Student: A lysine on one of the target's loops sits among acidic side chains of an antibody Fv. The target is a DUF1801 domain-containing protein from Chitinophagaceae, possibly just one domain of it.

Its sequence is: MAKLTQEDLLNIFNELKKIISPYRKGNMHPRIDIQGKYDLWAEKEVEVEGRKMDAVYFCGLIIQSSYVGFYFMPVYARPEMKAELAPELVKCLKGKSCFHMKTADKEMMKHVKDAMKKGYDMYKKMGWY

The starting binder is: VH: QVQLQQWGAGLLKPSETLSLTCGVYGESLRGYIWSWVRQPPGKRLEWIGEINQRIPPKYHPSLKSRVTISLDMSKNQFSLNLTSVTAADTAVYFCARDGEEFEDALDPWGQGTLVTVSS VL: DIQMTQSPSFVSASVGDRVTITCRASQGGEYPFAWYQQKPGKAPKLVIYAHDERASGVPSRFSGSGSGTEFTLTISSLQPEDFATYYCQHYDEYPSFGQGTKLEIK

Folding the sequences together gives this model.
């Protein structure tokens, strides 16, 4: 497998950001928006089991050394969501919430779009948005 | 270099509450997941739960009714409370860091605290 | 809950030997395995994460491999400092640990 260049990683980051950034609406806001790092937080106070949180993290993008990290908290919060996502995307999941993105091909970006909609709907249903 | 240091009482009577604190030195709590793991004598490691600044904490289902993990951002510490202890809760308790890039891998670990629940 | 089974539970080996420890998860995740080394009275130390990535400062004689529900840790040429108990970790919904493999000097 060929090593990804920094230019390749920046391209993947930018394509993912195009998919993610439209969710910057309502209570959903970035706290980081710089080259190579972007995120979205649900800026809504949430209380769970007596614990108060002033915002809930939704997702983020960080350029790493050999991949773009797509941190997608819905799969961490509700692991059963993995069964609803495309298998090709699930193969990129390398932990609790981090998809290691190594391509910006159109089919993978379509899978990310689908995941984003499902995650957003889940946050809304849980009262986290 | 990041280091985790733990403290708290190591000898409890049945029905008391176990309370441990983990101090984090050399980096901020922000950006990481912070976990508690225990090891009963001669047995395997058991994950207790974890907490982060981003979403509500997660706990092992078998302990959820008795466990609380908390962050204190001002002191750069996190804590474990386990209520209604019994002899089955006797173990070495460890705190550990779980990083964003290394999700599901714990590094570094605290030094461990032996907690003994007497009869 | 995921059941993790390590084999063997015990290895007696000499310095210079090649040792392989296997870990099997009771049900499938494609998600990362980690391996920890623990010496008596000490906290575990991360050796391998993400299936096959060595943690910082871990010698190249340690390697990880595997897929699906079965993963291995290999020490290619055993050194005196490698005698310890080794635990695998797998995550699907919660971290689960194997029962341990004690590696002793023959």

How should I read the rounds?

Tutor: The structures and binding effects all come from a prediction model, so they are plausible guesses, not measurements. H: and L: mark the binder's heavy and light chains, each numbered sequentially. Unprefixed residues, like that lysine, Lys96, are the target's.

Student: H:Glu50 in CDR-H2 hydrogen-bonds to Tyr76, forms a salt bridge with Lys96 and rests against both. Should I expect H:p.Glu50Gln to leave binding intact, or change it?

Tutor: Change it for the worse, by prediction. The model finds no reliable binding arrangement. Glutamine keeps the size but lacks the charge, which probably matters beside Lys96.

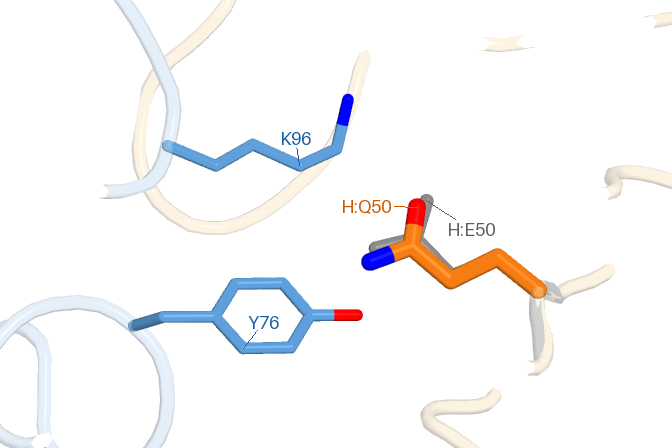
H:p.Glu50Gln overlaid on the earlier pose near Tyr76 and Lys96, with the old side chain gray, the new one orange and target residues blue. The close-ups each come from a single predicted structure, whose polar contacts are dashed; only those that persist from model to model count as bonds in the text.

Student: L:Asp92 in CDR-L3 forms a salt bridge with Lys82. How does binding shift, if at all, with L:p.Asp92Glu?

Tutor: Predicted binding hardly shifts, so the starting design stays. The glutamate loses the bridge and only grazes Pro79, suggesting that this charge pair contributes little.

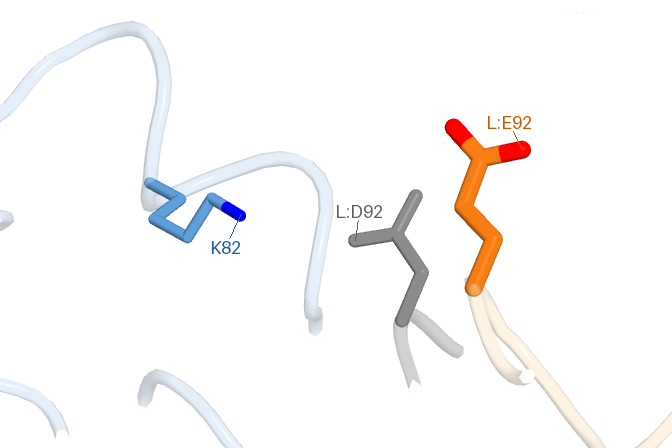
L:p.Asp92Glu beside Lys82.

Student: H:Gln53 in CDR-H2 just brushes Trp41 and Met53. Would H:p.Gln53Val be a step backward or forward?

Tutor: Backward: predicted binding worsens, and the binder's placement becomes uncertain. Such faint contacts don't explain the loss.

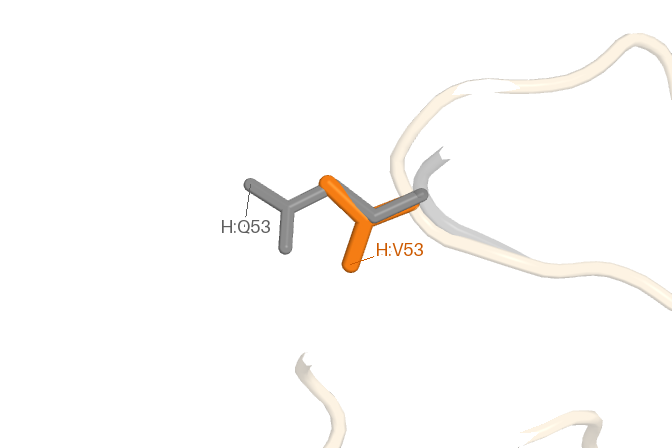
H:p.Gln53Val overlaid on the earlier pose, with no target residue close enough to draw.

Student: H:Ile33 in CDR-H1 lies against Tyr76. Tell me whether H:p.Ile33Glu affects binding.

Tutor: It seems to: modelled binding weakens, with no dependable pose. A carboxylate is presumably a poor substitute for hydrocarbon against an aromatic ring.

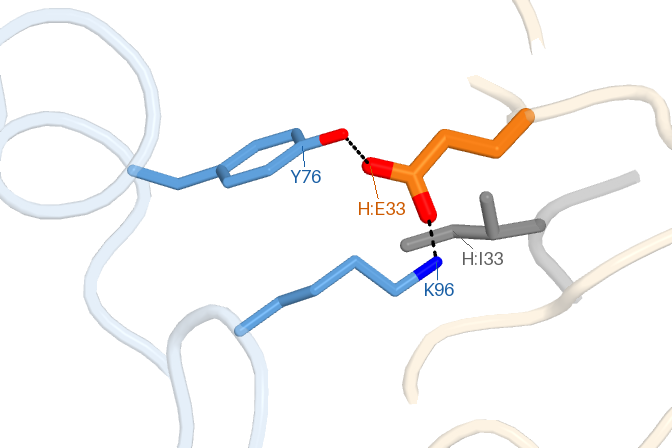
H:p.Ile33Glu near Tyr76 and Lys96.

Student: H:Glu101 in CDR-H3 hydrogen-bonds to Tyr67. Describe the change in predicted affinity from H:p.Glu101Ile.

Tutor: Predicted affinity falls, and the model cannot place the binder with confidence. Isoleucine's side chain cannot hydrogen-bond, so this spot may need a polar group.

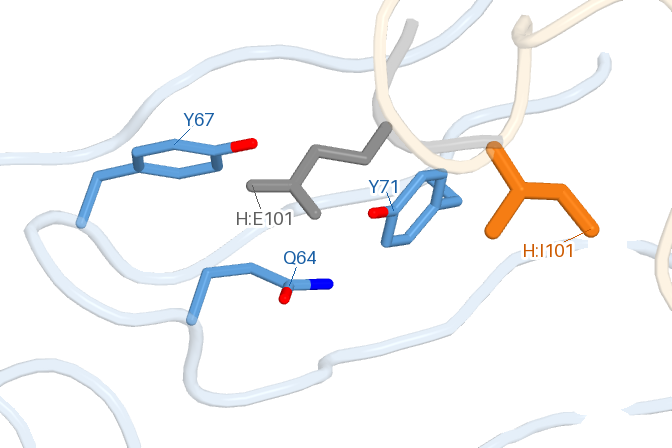
H:p.Glu101Ile overlaid on the earlier pose near Gln64, Tyr67 and Tyr71.

Student: L:Pro32 in CDR-L1 nestles against Lys94 and Gly95. Should I expect L:p.Pro32Ala to preserve binding, or change it?

Tutor: Expect a change for the worse, with no convincing complex. Alanine offers less surface and frees a backbone that proline restrains, and either could loosen the fit.

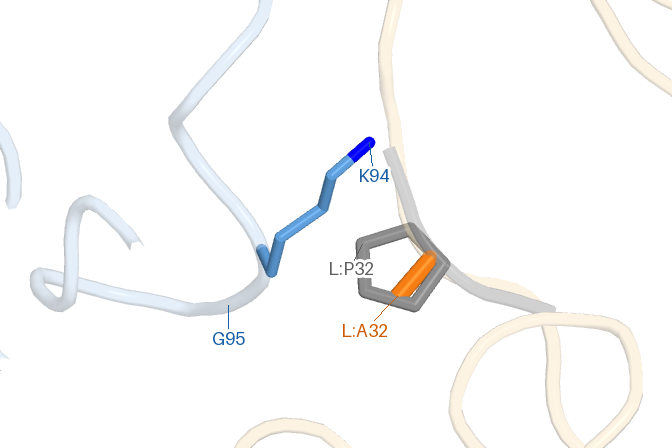
L:p.Pro32Ala beside Lys94 and Gly95.

Student: Its neighbor L:Tyr31 leans on Lys82 and Leu93. Can you tell me whether binding shifts with L:p.Tyr31Lys?

Tutor: It shifts downward in the prediction, and the pose is doubtful. The replacement removes a broad ring and brings positive charge near Lys82, which probably repels it.

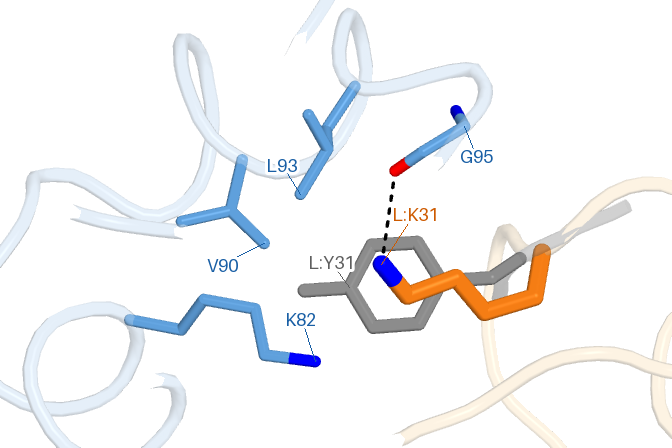
L:p.Tyr31Lys near Lys82, Val90, Leu93 and Gly95.

Student: H:Pro56 in CDR-H2 sits against Val48, Met53 and Trp128. Which way would H:p.Pro56Leu step?

Tutor: Backward, as computed, with no trustworthy pose. Leucine suits nonpolar neighbors chemically, so proline's compact shape or its hold on the loop may be what counts.

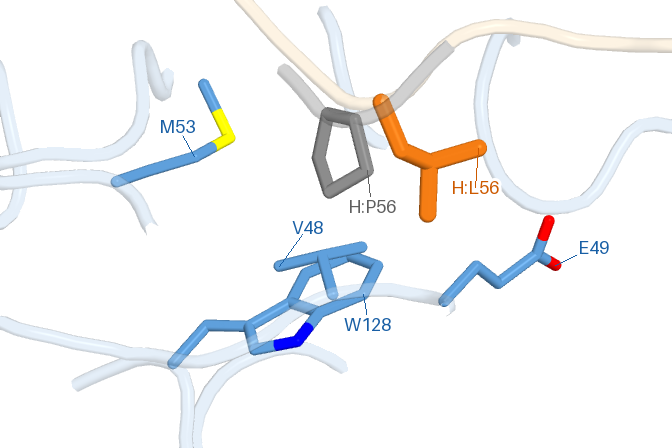
H:p.Pro56Leu near Val48, Glu49, Met53 and Trp128.

Student: H:Ile55, next door, is surrounded by Val56, Met73, Tyr76, Ala77 and Trp128. Tell me whether H:p.Ile55Leu affects binding.

Tutor: It seems to: predicted binding weakens, and no firm arrangement emerges. Leucine is the same size but branches farther from the backbone, so this hydrophobic pocket appears selective about shape.

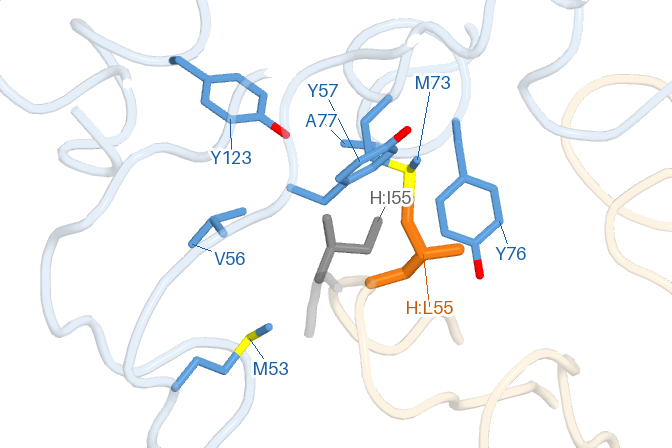
H:p.Ile55Leu among Met53, Val56, Tyr57, Met73, Tyr76, Ala77 and Tyr123.

Student: H:Arg54, in the same loop, touches Trp41 and Tyr57, and its backbone hydrogen-bonds to that of Tyr57. Describe what H:p.Arg54Lys does to predicted affinity.

Tutor: Predicted affinity rises sharply, making this the best design so far. Lysine keeps the backbone bond and the packing with Tyr57, and also reaches Met73. Elsewhere, H:Glu101 gains contact with Tyr71. The slimmer side chain may fit this aromatic and nonpolar surface more easily while keeping the charge.

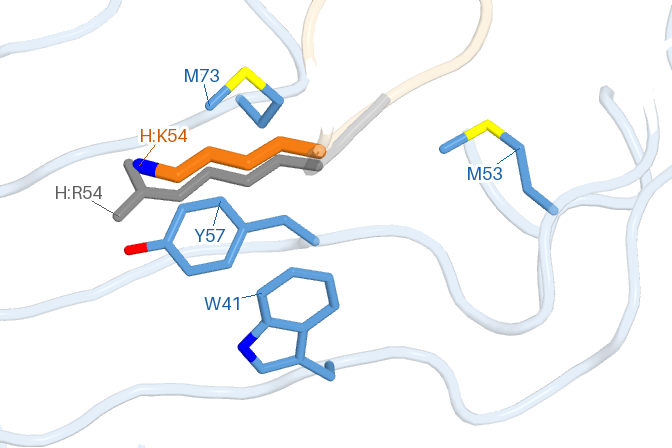
H:p.Arg54Lys near Trp41, Met53, Tyr57 and Met73.

Student: With H:Lys54 carried forward, H:Asp98 in CDR-H3 forms a salt bridge with Lys96. Should I expect H:p.Asp98Glu to leave binding intact, or change it?

Tutor: Change it greatly for the worse, the prediction says, and no credible pose remains. The charge is unchanged, so the extra methylene probably misplaces the carboxylate or crowds the space around Lys96.

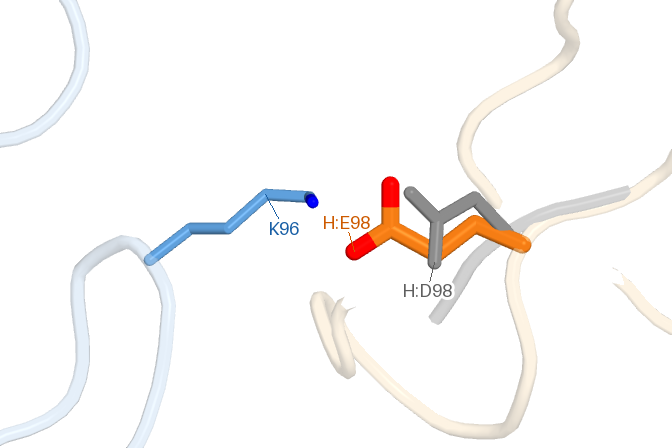
H:p.Asp98Glu overlaid on the earlier pose beside Lys96.

Student: L:Glu93 in CDR-L3 rests on Pro79. How does binding shift, if at all, with L:p.Glu93Tyr?

Tutor: Modelled binding shifts strongly upward, and the tyrosine joins H:Lys54 in the best design so far. It lies along Tyr76, Ala77, Arg78 and Pro79, hydrogen-bonding to the backbone from Tyr76 through Arg78. A ring with a hydroxyl probably suits this helix end by both covering it and meeting its exposed polar groups.

CDR-H3 contacts change too, which may contribute. The backbones of H:Gly99 and H:Glu100 now hydrogen-bond to Lys96, and H:Glu101 leaves Tyr71 and bonds to His100. H:Asp104 loses its packing and salt bridge with Lys96.

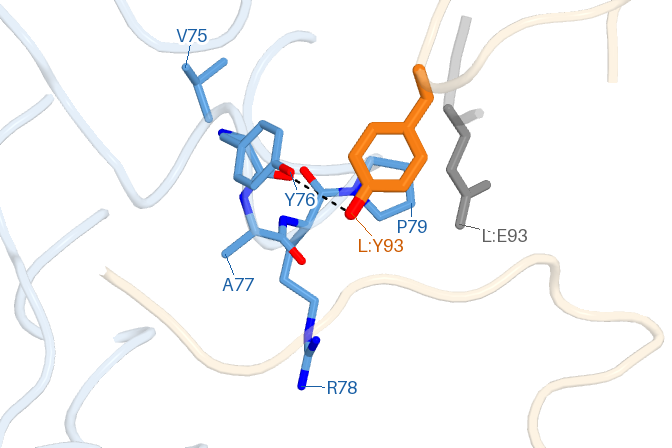
L:p.Glu93Tyr beside Val75, Tyr76, Ala77, Arg78 and Pro79.

Student: In that design, H:Pro56 touches Val48, Met53, Val56 and Trp128. Would H:p.Pro56Phe be a step backward or forward?

Tutor: A long step backward in predicted binding. Phenylalanine keeps those neighbors and adds Met73, Tyr76 and Ala77, while H:Asn52 and H:Pro57 gain contacts around Arg51. But H:Lys54 loses Met73 and its backbone bond to Tyr57, and H:Ile55 loses Val56. The ring seems to push the loop out of place. As with leucine, a larger nonpolar side chain apparently cannot stand in for proline's shape.

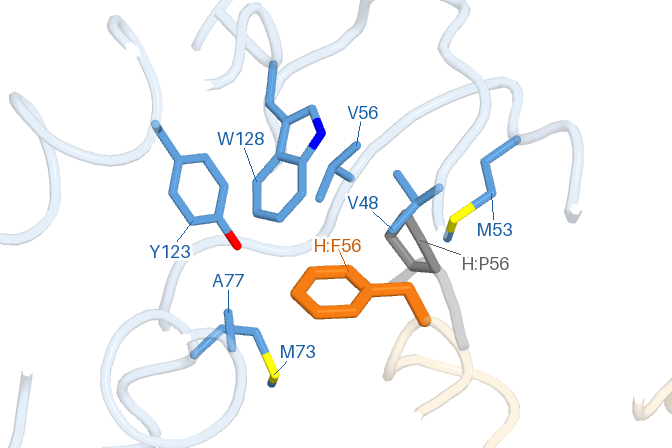
H:p.Pro56Phe among Val48, Met53, Val56, Met73, Ala77, Tyr123 and Trp128.

Student: L:Tyr91 in CDR-L3 lies against Lys96. Tell me whether L:p.Tyr91Asp affects binding.

Tutor: It seems to: computed binding weakens. The aspartate scarcely reaches Lys96 and forms no salt bridge, and L:Tyr93 loses its bond to the Tyr76 backbone. Covering the lysine with a ring appears more useful here than offering it another charge.

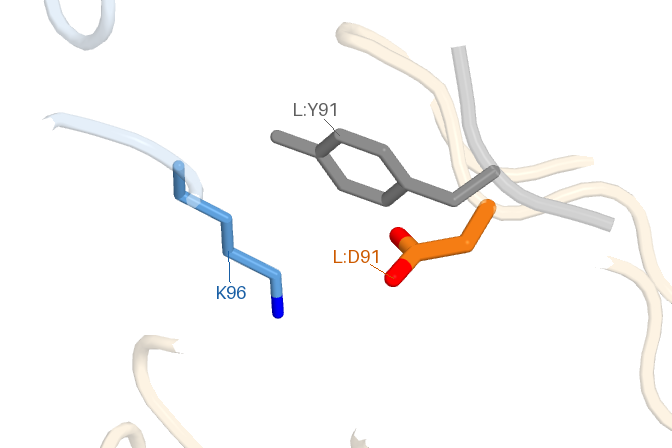
L:p.Tyr91Asp beside Lys96.

Student: Which design is best overall?

Tutor: The one carrying H:p.Arg54Lys + L:p.Glu93Tyr. It is predicted to bind far better than the start, and its interface is modelled with confidence.

Its sequence is: VH: QVQLQQWGAGLLKPSETLSLTCGVYGESLRGYIWSWVRQPPGKRLEWIGEINQKIPPKYHPSLKSRVTISLDMSKNQFSLNLTSVTAADTAVYFCARDGEEFEDALDPWGQGTLVTVSS VL: DIQMTQSPSFVSASVGDRVTITCRASQGGEYPFAWYQQKPGKAPKLVIYAHDERASGVPSRFSGSGSGTEFTLTISSLQPEDFATYYCQHYDYYPSFGQGTKLEIK

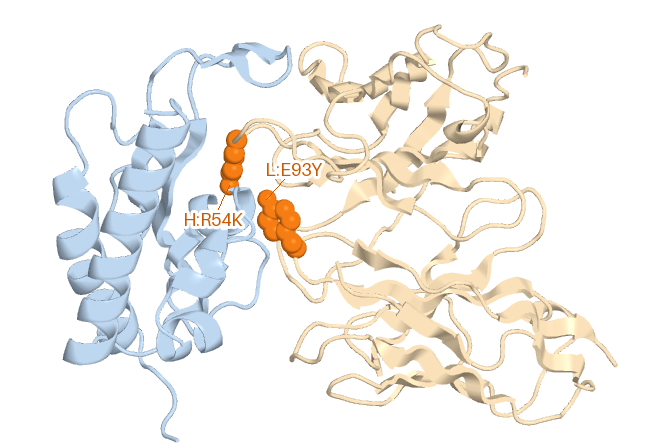
The whole final complex, with the target pale blue, the binder pale orange and side chains that differ from the start as orange spheres.

Student: What does this target want from a binder?

Tutor: Around Lys96, the predictions favor a short acid at H:Asp98, an aromatic cover at L:Tyr91 and backbone hydrogen bonds from CDR-H3, whose H:Phe102 also lies along the target's loop. At the hydrophobic patch around Met73 and Trp128, they favor slender H:Lys54, beta-branched H:Ile55 and compact H:Pro56. Around Tyr76, they favor H:Glu50 and the ring and hydroxyl of L:Tyr93.

Rounds on the starting design also support keeping H:Ile33, H:Gln53, H:Glu101, L:Tyr31 and L:Pro32, whereas L:Asp92 tolerates glutamate. The predictions argue against extra bulk at H:Pro56, a longer acid at H:Asp98, neutralizing H:Glu50 or H:Glu101, and trading the ring or hydrocarbon of L:Tyr31, L:Tyr91 or H:Ile33 for a charge.